# Changes to an antibody Fv against an EthD domain-containing protein

The target is an EthD domain-containing protein: MFKFVVIYYRVDDEAALEEFYSSTHLPLLEQLPGLQRLEVSRVTSQPFGRSRFHLMIETYFSSEAALREALLSRPGLEMMDALRPWSENKLIAWFYADSFAEER

The starting Fv, numbered sequentially along each chain, is: VH: QVQLVQSGAEVKKPGSSVKVSCKASGGSFNNLIISWVRQAPGQGLEYLGWILPLFGLIKYNEKFKGRVTITADKSTSTAYMELSSLRSEDTAVYYCARLFGTYDKGGEYIAYWGQGTMVTVSS VL: DVVMTQSPLSLPVTLGQPASISCRSSQSVLFLGVINELYWFQQRPGQSPRRLIYKGSFRDSGVPDRFSGSGSGTDFTLKISRVEAEDVGVYYCMQGLQSPYTFGQGTKLEIK

The two are predicted to dock like this:
Amino acid sequence: MFKFVVIYYRVDDEAALEEFYSSTHLPLLEQLPGLQRLEVSRVTSQPFGRSRFHLMIETYFSSEAALREALLSRPGLEMMDALRPWSENKLIAWFYADSFAEER
Amino acid sequence: QVQLVQSGAEVKKPGSSVKVSCKASGGSFNNLIISWVRQAPGQGLEYLGWILPLFGLIKYNEKFKGRVTITADKSTSTAYMELSSLRSEDTAVYYCARLFGTYDKGGEYIAYWGQGTMVTVSS
Amino acid sequence: DVVMTQSPLSLPVTLGQPASISCRSSQSVLFLGVINELYWFQQRPGQSPRRLIYKGSFRDSGVPDRFSGSGSGTDFTLKISRVEAEDVGVYYCMQGLQSPYTFGQGTKLEIK
Repeated sequence: MFKFVVIYYRVDDEAALEEFYSSTHLPLLEQLPGLQRLEVSRVTSQPFGRSRFHLMIETYFSSEAALREALLSRPGLEMMDALRPWSENKLIAWFYADSFAEER
Repeated sequence: QVQLVQSGAEVKKPGSSVKVSCKASGGSFNNLIISWVRQAPGQGLEYLGWILPLFGLIKYNEKFKGRVTITADKSTSTAYMELSSLRSEDTAVYYCARLFGTYDKGGEYIAYWGQGTMVTVSS
Repeated sequence: DVVMTQSPLSLPVTLGQPASISCRSSQSVLFLGVINELYWFQQRPGQSPRRLIYKGSFRDSGVPDRFSGSGSGTDFTLKISRVEAEDVGVYYCMQGLQSPYTFGQGTKLEIK
């Protein structure tokens, strides 16, 4: 599986971050063509100190080509525009990953 | 449908300040980026900065840092741009704009510009 | 800052003929290896600018299909397949990859 990951850093107003995620980011994610799995993880803690990360969103696609098509779709283009203020203010980290899972 | 309506033309003296308003209607104000762009007479377009009203996240063109202030009032769906220490070379039409896409009720991916506000700086 | 360079700066065209405007950026505007952060605007005489093309090649709603955008990375082209009288104005490219967003110098399209 090929995935696109967005990680929000902690901000002073976490309620506003959560409202942006739920009202803007999530509805656009749900419209991405070819989206096969969506995982949302809220960071609870880290081994030492307070985590700088708040929220991790992982979206799964069948291939790199499927992800590219999703990002170039209308909801994908709008999602990237909605994330622009967060990226320009260095409030998110984002990346692609090639992912595979083993069941034990 | 989103519309951006700006305040009227202004004549200012050098050294003073101007504050231009941009009222948005027909859409979600808080979640959209409002950009400011100016155009001197007979010249091209110059970007000043943007605001995302939801958080008050702002990015300025460094060229204007210290002279430009961009704000928003979510309760009135109005963005503001204030330029201080005015000089004659600040004479321009000032636009607010949604340079990037926005949803409308029909799912259209559309950008909008305000009508422009002429600011004239002269002695 | 990313410098946007348009060519030509003046473009006289005969009605009904094609027109082509080039825009070159000083560095790639390809975002995340996928999305070209390149935009085309039209400014008719006495009017506010209007976006024609977003993300390199996508046409805004209500823009006639005689307008097309192409290119990737650093080199982009706006084409008008058959110029009409209402196409008179100044055309600007803009990069939206990084702040400050920057515009090309403009290309003035005129009917000769």

All structures and outcomes here are computed: a prediction, not an assay, decides how each variant ranks.

## 1. Light F31W

Light Phe31, in CDR-L1, rests against target Trp94. Predicted affinity for the F31W variant stays about the same, so the starting design remains the parent. The larger ring keeps Trp94 and reaches target Met80, while light Tyr101 loses its packing against target Glu88, which may offset the added contact.

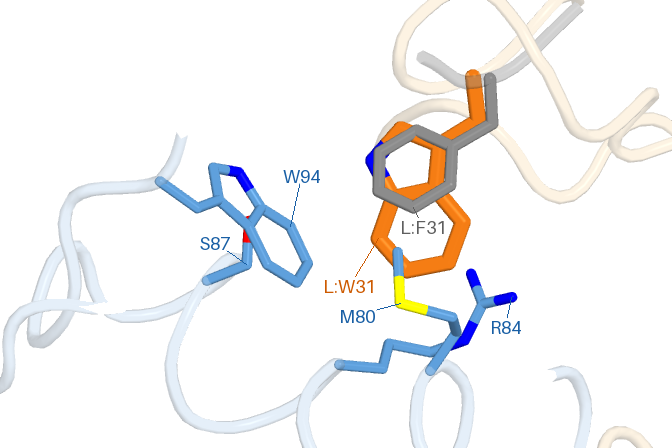
Light F31W near target Met80 and Trp94, with the old side chain gray, the new one orange and target residues blue. Throughout, dashed lines are the polar contacts of just the one model drawn; the text goes by what most predictions agree on, which may be fewer bonds.

## 2. Heavy F55Y

Heavy Phe55, in CDR-H2, touches target Ala16, Leu17 and Trp86. The computed verdict on F55Y is beneficial, and this variant becomes the parent. Tyrosine contacts target Val11, Asp13, Ala16, Trp86 and Leu91, and hydrogen-bonds to the backbone of Asp12 and Asp13. Its hydroxyl probably helps by adding a polar anchor to the aromatic packing.

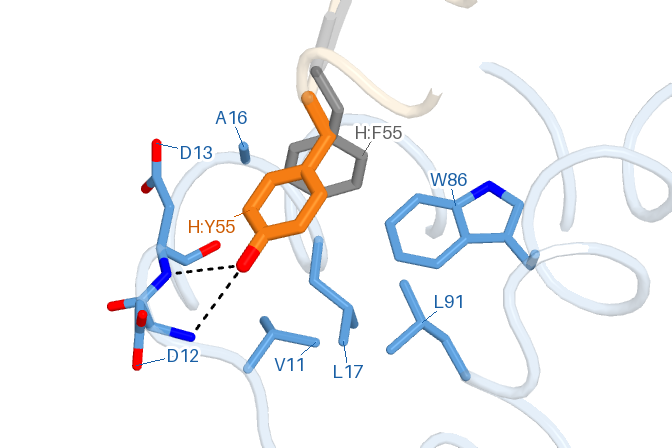
Heavy F55Y among target Asp12, Asp13, Ala16 and Trp86.

## 3. Light G33E

Light Gly33, in CDR-L1, hydrogen-bonds through its backbone to target Arg68. Following G33E, the Fv is predicted to bind about as strongly as before, and the parent stands. Glutamate keeps that bond and adds a salt bridge to Arg68, perhaps only repaying the cost of taking both charges partly out of water.

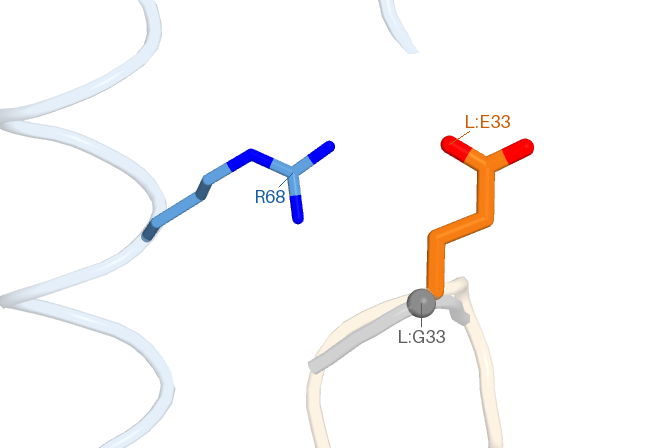
Light G33E beside target Arg68.

## 4. Light F31L

In the current parent, light Phe31 lies against target Met80 and Trp94. Variant F31L shows a large gain in predicted affinity and becomes the parent.

Leucine keeps only Trp94, but contacts shift elsewhere. Light Leu32 reaches target Phe4, heavy Tyr55 trades target Val11 for Phe20, and heavy Lys59 bonds to the backbone of target Glu88. Heavy Trp50 loses its bond to Glu88, and heavy Leu54 leaves Phe20. Since tryptophan made no difference here, the smaller side chain may let both chains settle better.

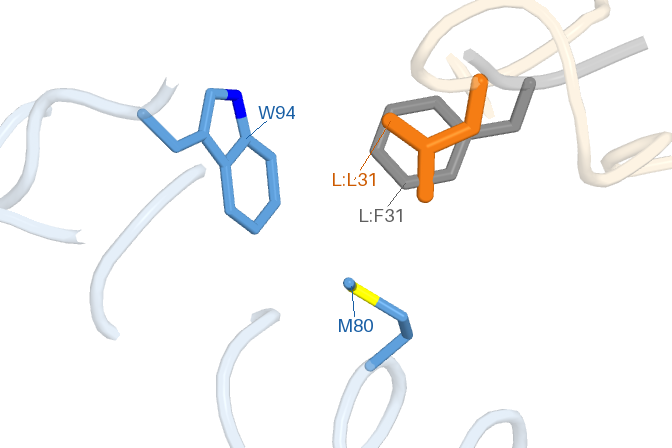
Light F31L next to target Met80 and Trp94.

## 5. Light V34Q

Light Val34, in CDR-L1, nestles against target Arg68, Leu71 and Leu72. Swapping in V34Q is expected to leave a weaker binder, so valine stays. Glutamine touches and hydrogen-bonds to Arg68 but loses both leucines, suggesting that a polar bond cannot replace the hydrophobic contact with this helix.

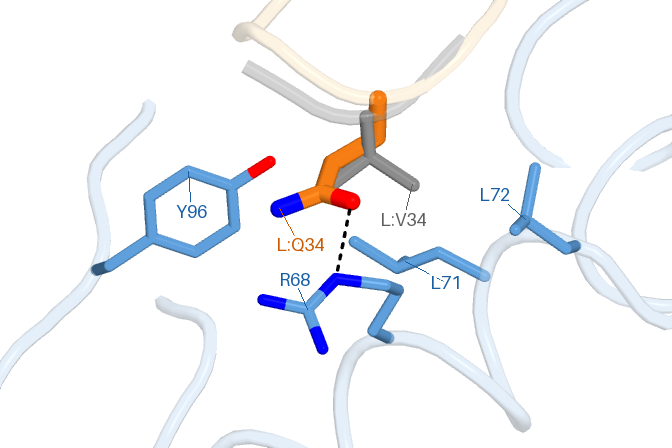
Light V34Q with target Arg68, Leu71 and Leu72.

## 6. Heavy Y55F

Heavy Tyr55 now sits against target Ala16, Phe20 and Trp86. Predicted affinity for the Y55F reversion goes down, and the parent keeps tyrosine. Phenylalanine holds Ala16 and Trp86 but loses Phe20. The earlier backbone bonds are not evident in this parent, so the hydroxyl may also matter for positioning the ring.

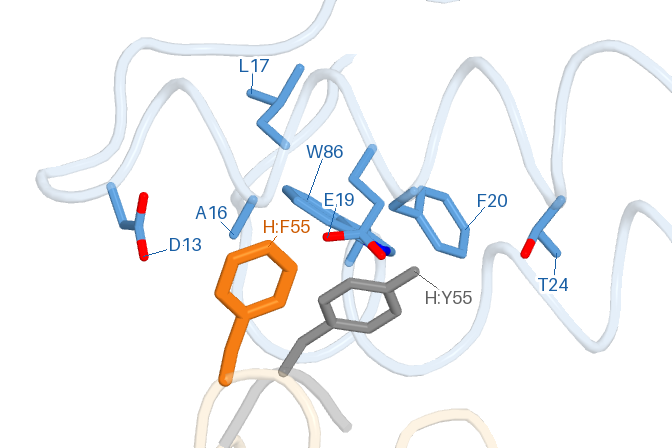
Heavy Y55F near target Ala16, Phe20 and Trp86.

## 7. Heavy T102R

Heavy Thr102, in CDR-H3, only grazes target Glu78. The computed verdict on T102R is inconsequential, and the change is dropped. Arginine lies against Glu78 and forms a salt bridge with it, while heavy Leu57 gains contact with target Asn89. Restraining such a flexible side chain may cancel the benefit.

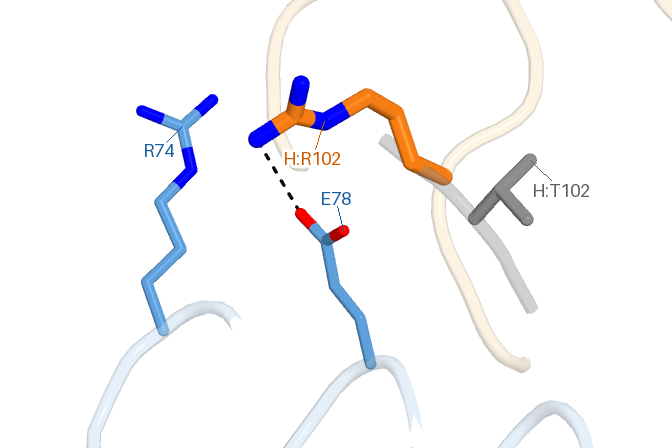
Heavy T102R with target Arg74 and Glu78.

## 8. Heavy L54K

Heavy Leu54, in CDR-H2, has no lasting contact with the target in this parent. Following L54K, the Fv is predicted to bind more strongly, and the change is carried forward. Lysine forms a salt bridge with target Glu19, and neighbouring heavy Tyr55 gains a hydrogen bond to the same residue. The likely advantage is a pair of polar interactions that costs no existing packing.

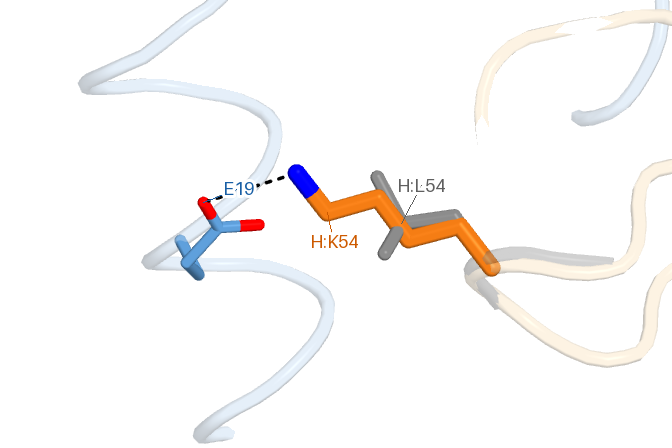
Heavy L54K beside target Glu19.

## 9. Light L32M

Light Leu32, in CDR-L1, contacts target Phe4, Met80, Trp94 and Tyr96, and its backbone bonds to Tyr96. Variant L32M shows essentially no change in predicted affinity, so leucine stays. Methionine keeps the bond and exchanges Met80 for target Phe95, apparently covering this hydrophobic patch equally well.

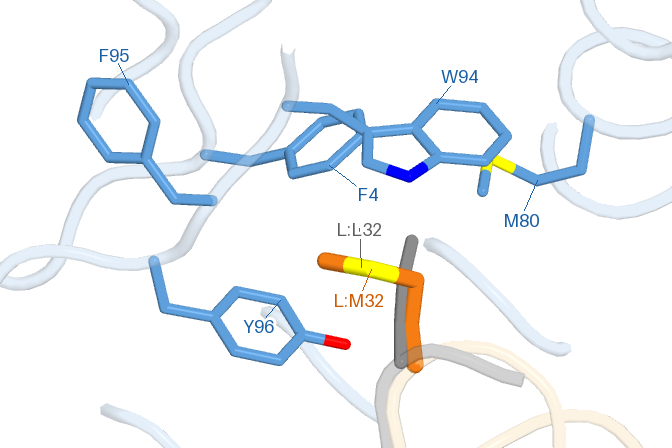
Light L32M among target Phe4, Met80, Trp94, Phe95 and Tyr96.

## 10. Light F58W

Light Phe58, in CDR-L2, leans on target Leu77. Swapping in F58W is expected to leave a comparable binder, and the parent stands. Tryptophan touches the same leucine and nothing new, so its extra surface probably goes unused.

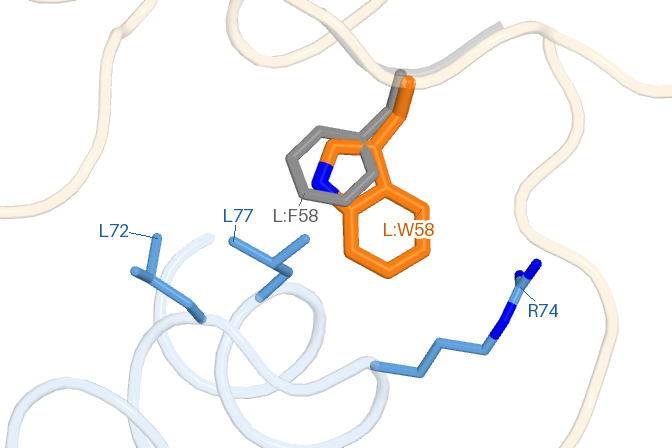
Light F58W near target Leu72, Arg74 and Leu77.

## 11. Heavy Y109N

Heavy Tyr109, in CDR-H3, hydrogen-bonds to target Asp81. Predicted affinity for the Y109N variant stays about level, and tyrosine is retained. Asparagine merely brushes target Arg74 and Asp81. The lost bond seems dispensable, perhaps because light Lys55 also pairs with Asp81.

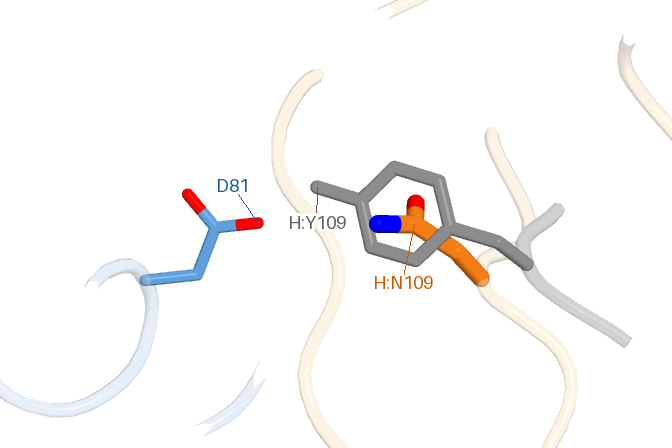
Heavy Y109N beside target Asp81.

## 12. Heavy Y103F

Heavy Tyr103, in CDR-H3, makes only glancing contact with target Arg74 and Glu78. The prediction rates Y103F inconsequential, leaving the parent in place. Phenylalanine sits more firmly against both, but these charged neighbours may offer a nonpolar ring little reward.

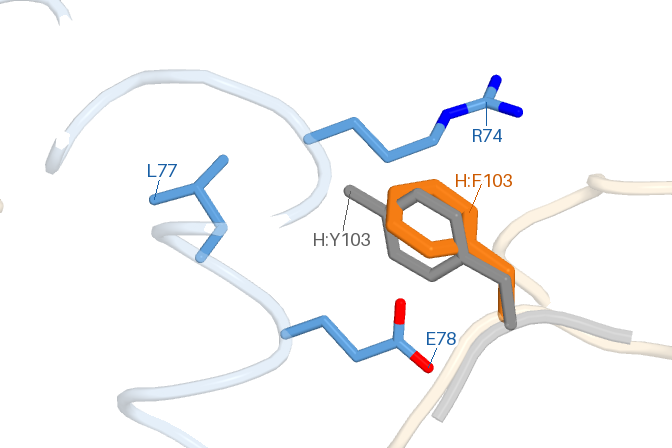
Heavy Y103F with target Arg74, Leu77 and Glu78.

## 13. Heavy I58T

Heavy Ile58, in CDR-H2, bonds through its backbone to target Asn89. Following I58T, modelled binding is about as strong as before, and isoleucine stays. The bond survives, and heavy Tyr55 adds one to the backbone of target Phe20. A contact made by the main chain plausibly tolerates either side chain.

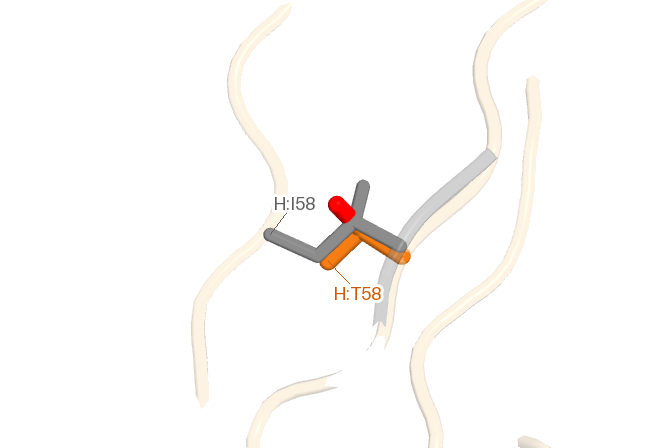
Heavy I58T, with no target residue close enough to be drawn.

## 14. Light Y39E

Light Tyr39, in CDR-L1, hydrogen-bonds to target Arg84. Variant Y39E brings no appreciable change in predicted affinity and is set aside. Glutamate finds no stable partner on the target, while heavy Phe100 gains packing with target Asp81 and heavy Tyr109 with target Glu78. These shifts may make up for the lost bond.

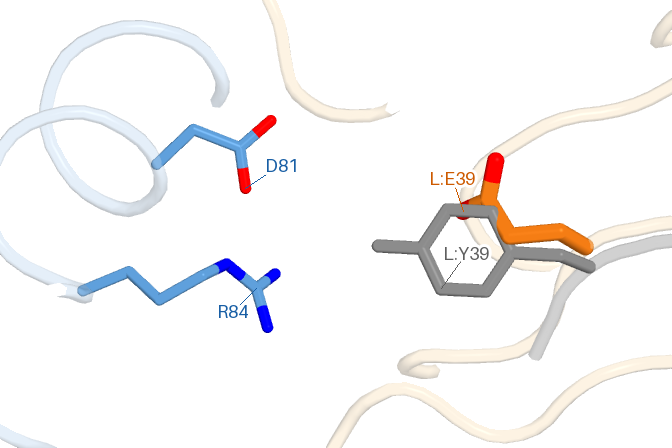
Light Y39E near target Asp81 and Arg84.

## 15. Heavy K54R

Heavy Lys54 forms a salt bridge with target Glu19. Swapping in K54R is expected to leave a similarly good binder, so lysine stays. Arginine makes the same bridge, suggesting that the positive charge matters more than the group carrying it.

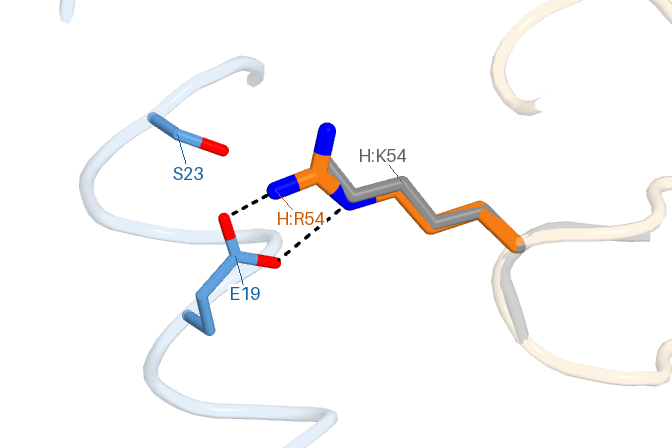
Heavy K54R with target Glu19 and Ser23.

## 16. Heavy T102R

With heavy Lys54 now in the parent, heavy Thr102 still just skims target Glu78. Predicted affinity for the T102R variant stays about the same, and threonine remains. Arginine rests on Glu78 without a salt bridge this time, and the backbone of heavy Tyr103 bonds to that glutamate. In both parents, extra contact with Glu78 appears to be worth little.

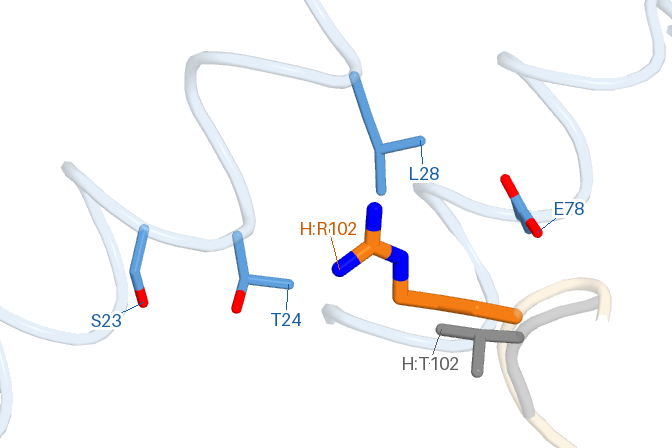
Heavy T102R among target Ser23, Thr24, Leu28 and Glu78.

## 17. Heavy L57F

Heavy Leu57, in CDR-H2, lies on target Pro85 and Trp86. The computed verdict on L57F is neutral, so the parent stands. Phenylalanine additionally reaches target Asn89 and Leu91, but heavy Tyr55 loses Trp86 and heavy Ile58 loses its bond to Asn89. The ring seems to gain contact at its neighbours' expense.

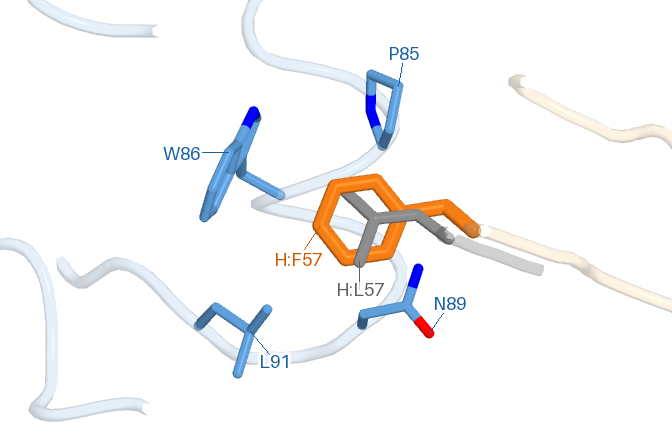
Heavy L57F with target Pro85, Trp86, Asn89 and Leu91.

## 18. Light V34D

Light Val34 still contacts target Arg68, Leu71 and Leu72. Following V34D, the Fv is predicted to bind more weakly, and valine is kept. Aspartate forms a salt bridge with Arg68 but gives up the packing. The backbone bonds from light Leu32 to target Tyr96 and from light Gly33 to Arg68 also disappear. As with glutamine, lost hydrophobic contact is the likely cause, here perhaps unsettling the loop too.

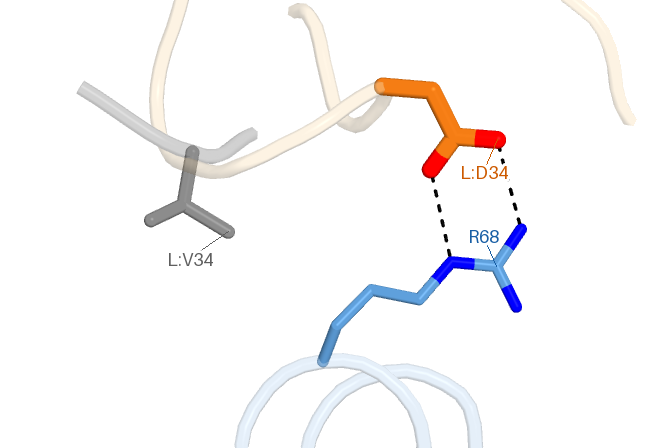
Light V34D beside target Arg68, with the parent laid onto the new pose.

## The best design and what the predictions favor

The best design carries heavy L54K/F55Y and light F31L: VH: QVQLVQSGAEVKKPGSSVKVSCKASGGSFNNLIISWVRQAPGQGLEYLGWILPKYGLIKYNEKFKGRVTITADKSTSTAYMELSSLRSEDTAVYYCARLFGTYDKGGEYIAYWGQGTMVTVSS VL: DVVMTQSPLSLPVTLGQPASISCRSSQSVLLLGVINELYWFQQRPGQSPRRLIYKGSFRDSGVPDRFSGSGSGTDFTLKISRVEAEDVGVYYCMQGLQSPYTFGQGTKLEIK

It ranks far above the start in predicted binding, and its interface is modelled with confidence.

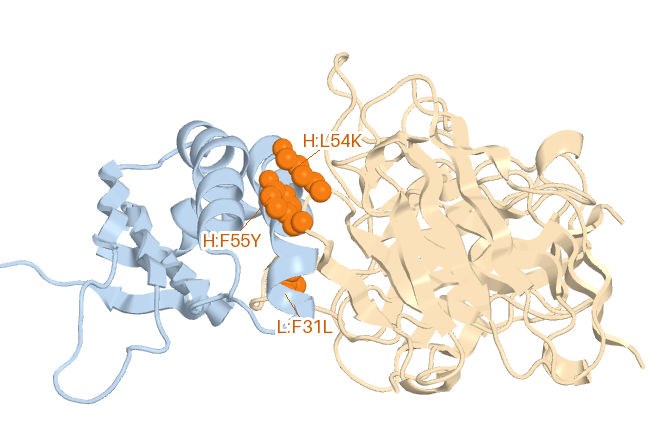
The final complex, with the target pale blue, the binder pale orange, and heavy L54K/F55Y and light F31L as orange spheres.

On the light chain, the predictions favor a hydrophobic CDR-L1. Leu32 (or methionine) covers the target strands around Phe4, Trp94 and Tyr96, while light Val34 and Ile35 cover target Leu71, Leu72, Leu77 and Met80. Light position 31 does better with leucine than with an aromatic ring, probably indirectly. Light Glu37 and Lys55 pair with target Arg84 and Asp81, respectively, though neither was varied.

On the heavy chain, they favor a positive charge at 54 and tyrosine at 55, both engaging target Glu19. Heavy Ile33, Trp50, Leu52 and Leu57 supply nonpolar packing around target Pro85.

The changes to avoid are polar or acidic replacements for light Val34 and removal of the heavy Tyr55 hydroxyl. Larger rings at light 31, light 58 or heavy 57, and added salt bridges at light 33 or heavy 102, bring no predicted gain, so judge each new contact by what happens to the whole interface.